# Substitutions in an antibody Fv modelled against DOPA 4,5-dioxygenase

The starting design was an antibody Fv that met DOPA 4,5-dioxygenase through all three VH binding loops and the first and third of VL.

Target sequence: MTAPRTYKYNSELAPKGFPREFDAHIYFDDSTRSFAASLREKALSAFQGQQVFTGELIPDAVGPHTQPMFEINFPRPLFTDVVLWLVRERGDLSVLVHQLTGDDHYDHTQAALRMGPQVALNYAAL

Starting design: VH: QVQLVQSGAEVKKPGASVKVSCKAFGYNFLAAPIHWVRQAPGQGLEWVGWIFPHKGRTRYAQKFQGRVTMTRDTSISTAYMELSRLRSDDTAVYYCARYSVTGPKFSLSWGQGTMVTVSS VL: DIQMTQSPSSVSASVGDRVTIACQASQYINNFLNWYQQRPGKAPQLLIYAASKLESGVPSRFSGSGSGTDFTLTINSLQPEDFATYYCQQNKNSRLTFGGGTKLEIK

Numbering is sequential along each chain, and residues without a VH or VL label belong to the target. VH covered Phe53 and the loop from Glu56 to Val62, while VL engaged Asp30, Arg33, Pro59 and Asp60.

All structures and outcomes were computed predictions, unconfirmed by experiment. Each mutant was built on and compared with the template, the best design up to that point.

## VH arginine 57 to tryptophan

The tryptophan mutant ranked far better and became the template. Arginine had only grazed Val62, Gly63 and Pro64, whereas the indole lay against Ile58, Val62, His65 and Met69. This largely nonpolar patch probably suited a broad ring better than a charged chain. VH Lys55 also gained a salt bridge to Asp23.

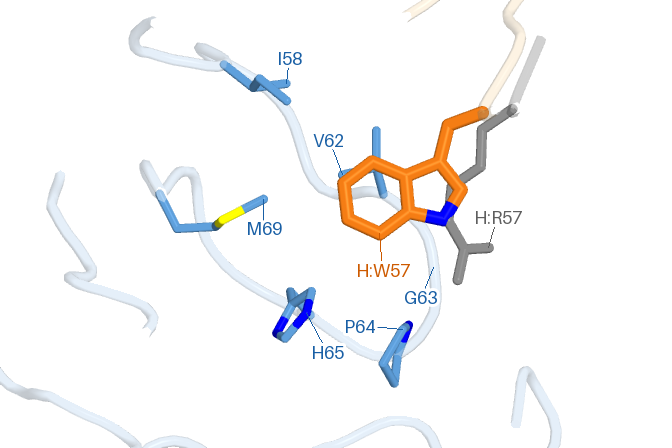
VH arginine 57 (old side chain, gray) to tryptophan (new, orange), with target residues Ile58, Val62, His65 and Met69 (blue). In every panel, a dashed line is a polar contact in that particular model; only those that persist from model to model count as bonds in the text.

## VH phenylalanine 106 to glutamine and VL phenylalanine 32 to tyrosine

This pair ranked about level with the template and was not kept. VH Gln106 replaced ring packing against Arg33 with a hydrogen bond, while VL Tyr32 stayed on Arg33 but left Asp30. VL Asn91 lost a hydrogen bond to Arg33, perhaps offsetting new VH packing against Glu56 and Glu71.

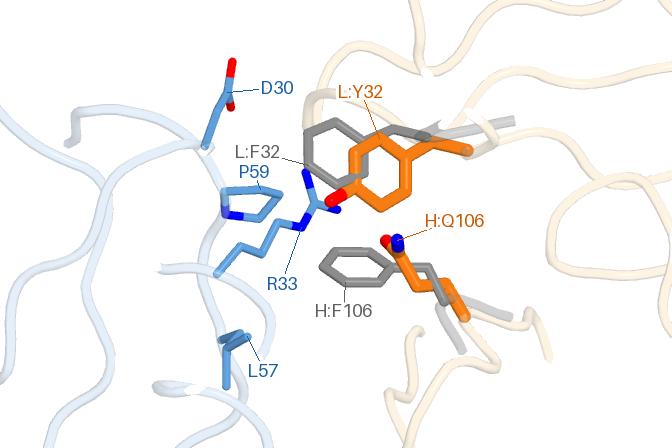
VH phenylalanine 106 to glutamine and VL phenylalanine 32 to tyrosine, with Asp30 and Arg33.

## VL asparagine 30 to phenylalanine and lysine 92 to isoleucine

Together, these substitutions were expected to reduce affinity. Both new side chains touched Asp30, but VL Lys92's salt bridge to it and backbone hydrogen bond to Arg33 disappeared, as did VL Phe32's contact with Asp30. Nonpolar packing seemed a poor replacement for charge pairing.

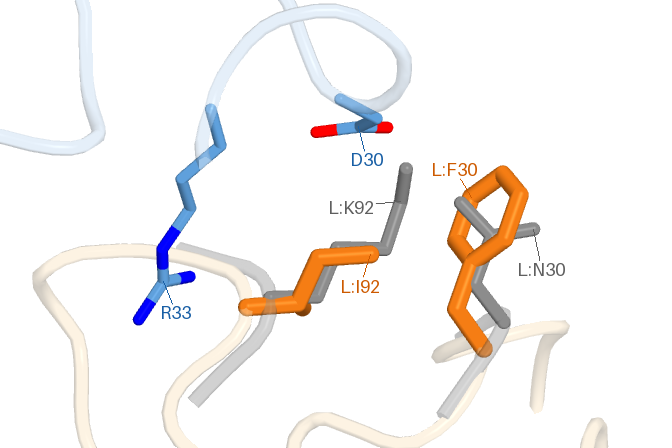
VL asparagine 30 to phenylalanine and lysine 92 to isoleucine, with Asp30 and Arg33.

## VH serine 100 to arginine

Arginine left the ranking essentially unchanged, and the template stood. Serine's hydrogen bond to Glu56 gave way to a glancing contact, with no salt bridge despite the opposite charges.

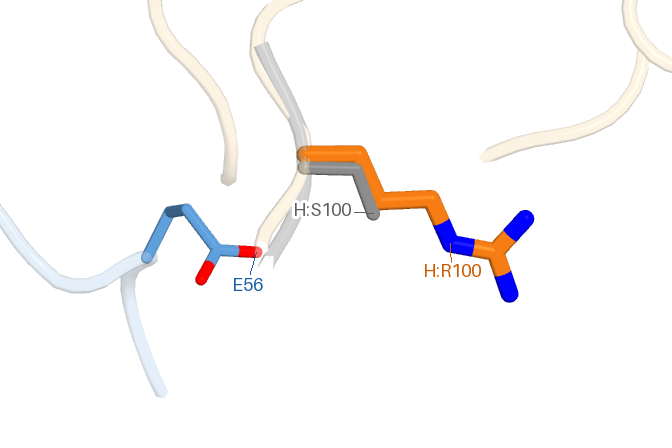
VH serine 100 to arginine, beside Glu56.

## VH tyrosine 99 to arginine

This mutant ranked worse. Both side chains rested on Pro59, so the contacts did not explain the decline, although aromatic rings generally pair well with proline.

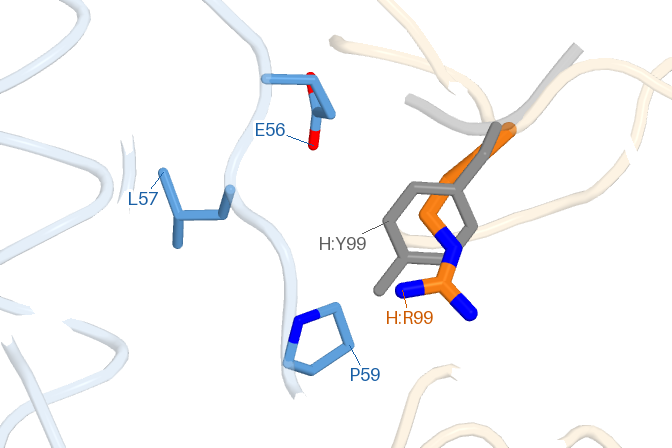
VH tyrosine 99 to arginine, with Glu56, Leu57 and Pro59.

## VL serine 94 to arginine

A large reduction in affinity was expected from this substitution. Serine had fitted against Pro59 and Asp60, hydrogen bonding to the latter. The mutant could not be placed reliably, possibly because arginine was too long for the space.

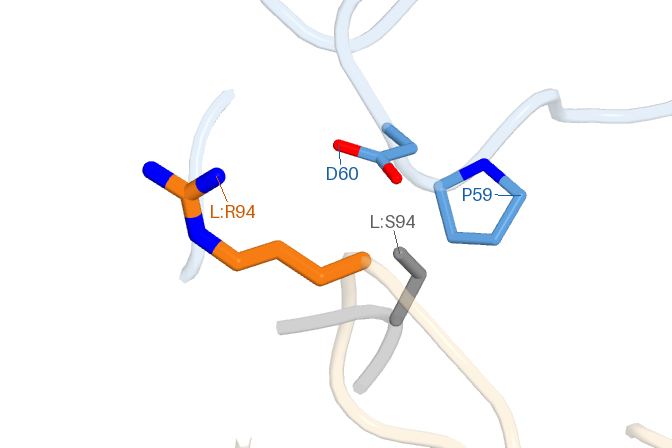
VL serine 94 to arginine, with Pro59 and Asp60.

## VH alanine 31 to aspartate and alanine 32 to methionine

Replacing both alanines ranked far worse. VH Ala31 had touched Phe53 and shared a backbone hydrogen bond with Glu56, against which VH Ala32 sat. The mutant's placement was uncertain, leaving charge repulsion near Glu56 and crowding as unseparated possibilities.

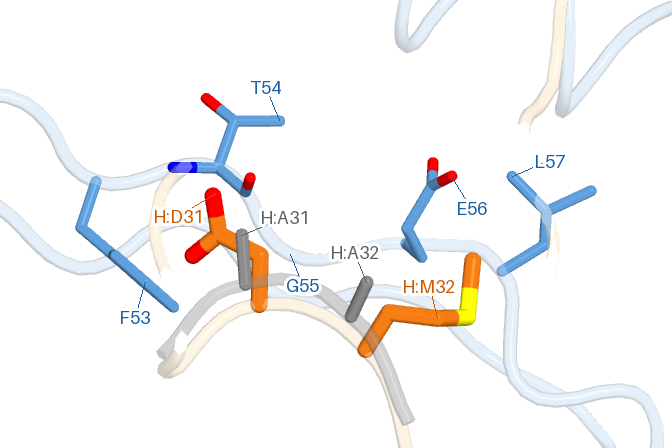
VH alanine 31 to aspartate and alanine 32 to methionine, overlaid on the template's pose, with Phe53 and Glu56.

## VL serine 94 to threonine

Threonine ranked on a par with serine and was not adopted. It preserved the Pro59 and Asp60 contacts and added a backbone hydrogen bond to Asp60, while VH Arg59 traded its Asp60 salt bridge for contact with Val62. The position appeared to suit small hydroxyl side chains.

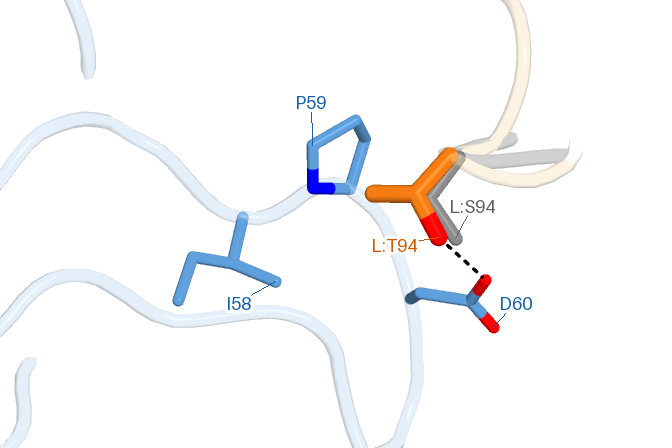
VL serine 94 to threonine, with Ile58, Pro59 and Asp60.

## VH phenylalanine 52 to serine and valine 101 to lysine

This double mutant ranked far worse. In the template, VH Phe52 covered Ile58 and the VH Val101 backbone hydrogen bonded to Glu56. No dependable arrangement emerged for the mutant, and the lost ring, the added charge or both could have been responsible.

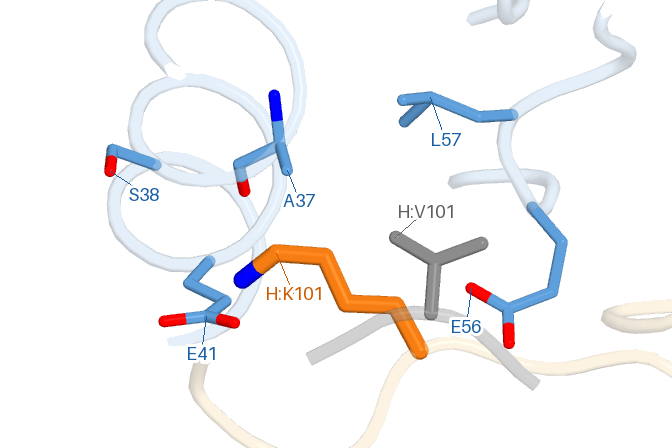
VH valine 101 to lysine, overlaid on the template's pose, with Glu41, Glu56 and Leu57.

## VH glycine 103 to valine and phenylalanine 106 to leucine

Reduced affinity was predicted for this pair. VH Val103 touched Ala37 but lacked glycine's backbone hydrogen bond to Glu41 in the same helix, and VH Leu106 met Pro59 instead of Arg33. VH Trp57 also lost contact with Ile58. Any of these losses might have contributed.

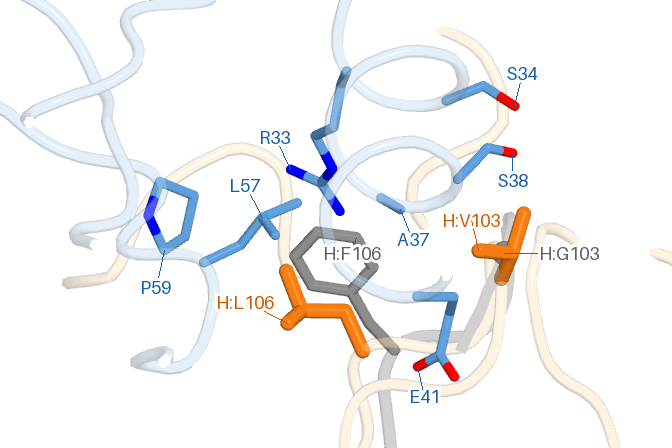
VH glycine 103 to valine and phenylalanine 106 to leucine, with Arg33, Ala37, Glu41 and Pro59.

## VL phenylalanine 32 to tyrosine

Alone, this substitution made little difference to the ranking and was set aside. Tyrosine stayed against Arg33 and hydrogen bonded to the Asp30 backbone. Elsewhere, VH Val101 gained packing with Glu56, but VH Arg59 lost its Asp60 salt bridge and VH Tyr99 its Pro59 contact.

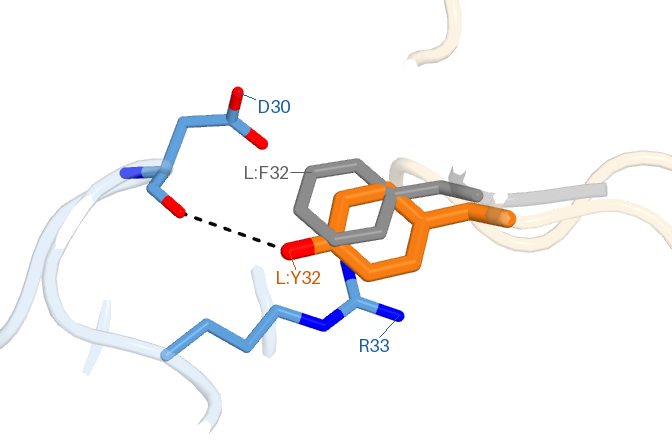
VL phenylalanine 32 to tyrosine, with Asp30 and Arg33.

## VH valine 101 to arginine and VL arginine 95 to histidine

The combination ranked far worse. VH Arg101 lay against Glu56 and Arg40, lacking valine's backbone hydrogen bond to Glu56 and bringing like charges together, although VH Arg98 gained a salt bridge to Glu56. VL residue 95 only skimmed Asp60 in either form. Repulsion by Arg40 would also fit the earlier lysine mutant, but neither substitution at VH 101 was tested alone.

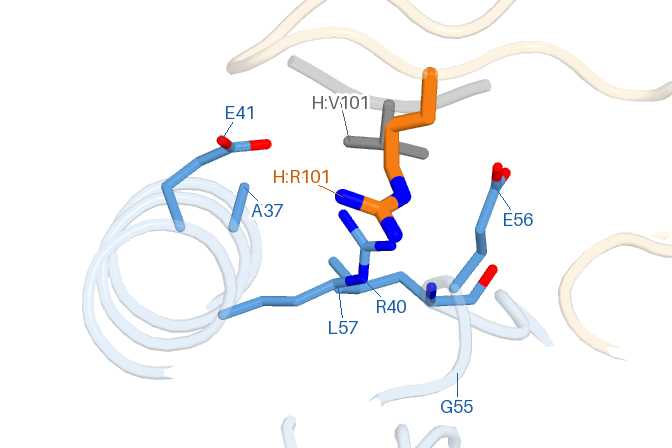
VH valine 101 to arginine, with Arg40, Glu41 and Glu56.

## VH phenylalanine 52 to tyrosine

Tyrosine was expected to enhance affinity, and this mutant became the template. The ring remained on Ile58 and now also met Glu71, a strand residue, forming a hydrogen bond with it. The hydroxyl plausibly added a polar anchor without sacrificing packing.

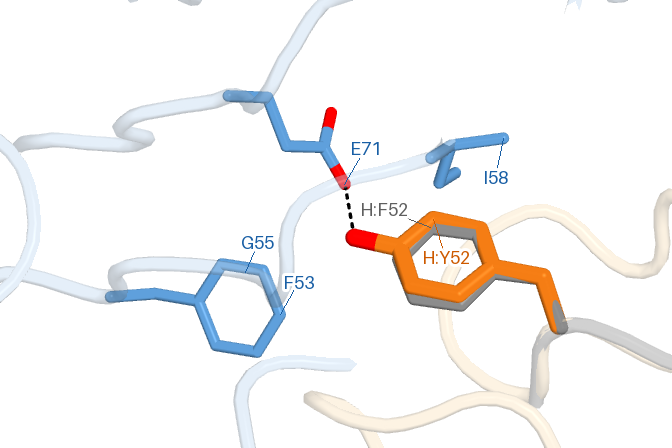
VH phenylalanine 52 to tyrosine, with Ile58 and Glu71.

## VH asparagine 28 to aspartate and VL phenylalanine 32 to tyrosine

The ranking held steady with this pair, and neither substitution was retained. VH Asp28 settled against Phe53, which asparagine had only brushed, and VL Tyr32 again hydrogen bonded to the Asp30 backbone while staying on Arg33. These contacts apparently brought no net benefit.

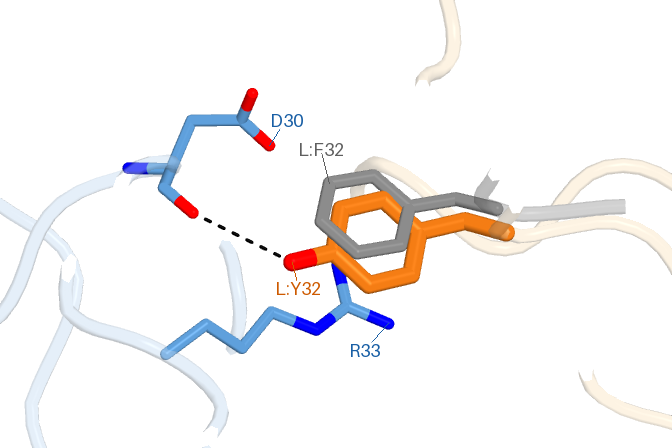
VL phenylalanine 32 to tyrosine, beside Asp30 and Arg33.

## VH alanine 32 to asparagine and phenylalanine 106 to glutamate

This mutant ranked better, and both substitutions entered the template. VH Glu106 formed a salt bridge with Arg33, which phenylalanine had by then scarcely reached, while VH residue 32 remained in marginal contact with Glu56. VL Phe32 lost its Asp30 contact, and VL Asn91 a hydrogen bond to Arg33. The salt bridge offered a plausible explanation, though neither substitution was isolated.

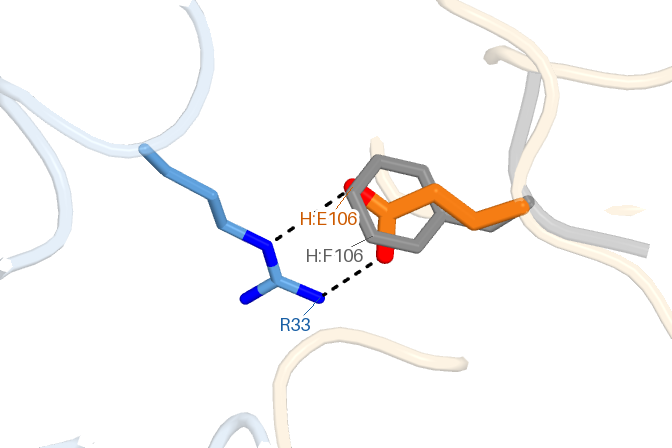
VH phenylalanine 106 to glutamate, beside Arg33.

## VH serine 100 to alanine

No appreciable change in affinity was predicted for alanine, so serine stayed. Both residues only grazed Glu56 in this template, suggesting that the hydroxyl contributed little.

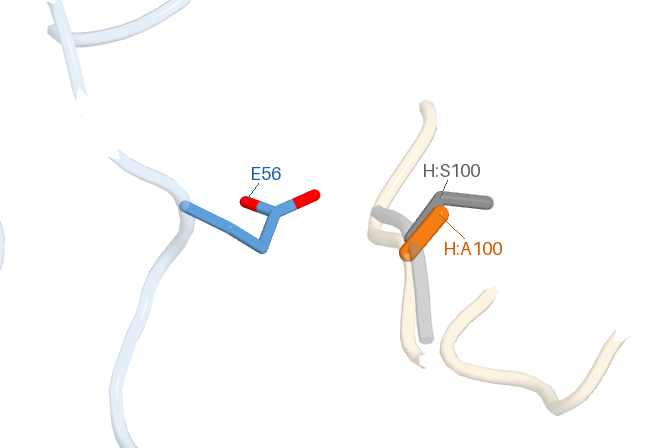
VH serine 100 to alanine, beside Glu56.

## The final design and the target's preferences

The best design ranked far better than the start. It carried VH alanine 32 to asparagine, phenylalanine 52 to tyrosine, arginine 57 to tryptophan and phenylalanine 106 to glutamate, and its interface was confidently predicted.

Final design: VH: QVQLVQSGAEVKKPGASVKVSCKAFGYNFLANPIHWVRQAPGQGLEWVGWIYPHKGWTRYAQKFQGRVTMTRDTSISTAYMELSRLRSDDTAVYYCARYSVTGPKESLSWGQGTMVTVSS VL: DIQMTQSPSSVSASVGDRVTIACQASQYINNFLNWYQQRPGKAPQLLIYAASKLESGVPSRFSGSGSGTDFTLTINSLQPEDFATYYCQQNKNSRLTFGGGTKLEIK

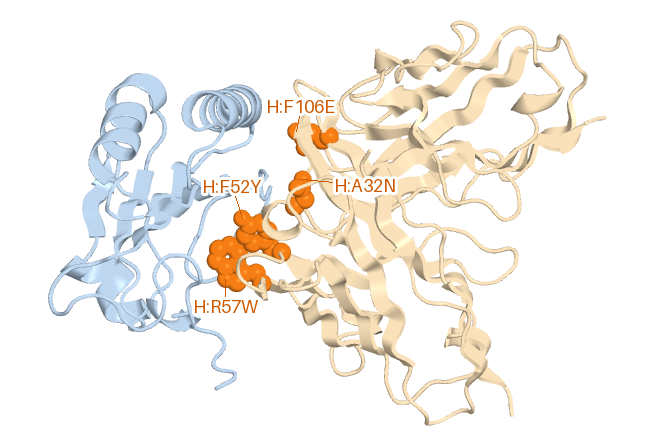
The final complex, with the target pale blue, the binder pale orange and side chains differing from the start as orange spheres.

The predictions favored aromatic coverage around Ile58: tryptophan at VH 57 for the patch extending to Met69, tyrosine at VH 52 to reach Glu71, and tyrosine at VH 99 against Pro59. Around Asp30 and Arg33 they favored designs with complementary charges, namely lysine at VL 92 and glutamate at VH 106, with either phenylalanine or tyrosine at VL 32. Compact residues suited the close approaches: serine or threonine at VL 94, and VH Ala31, Val101 and Gly103, whose backbones bonded to Glu56 or Glu41.

The predictions disfavored arginine at VH 57, VH 99 and VL 94. On the weaker evidence of paired substitutions, they also argued against positive charge at VH 101, nonpolar side chains in place of the Asp30 salt bridge, removal of the VH 52 ring, aspartate with methionine at VH 31 and 32, and valine with leucine at VH 103 and 106.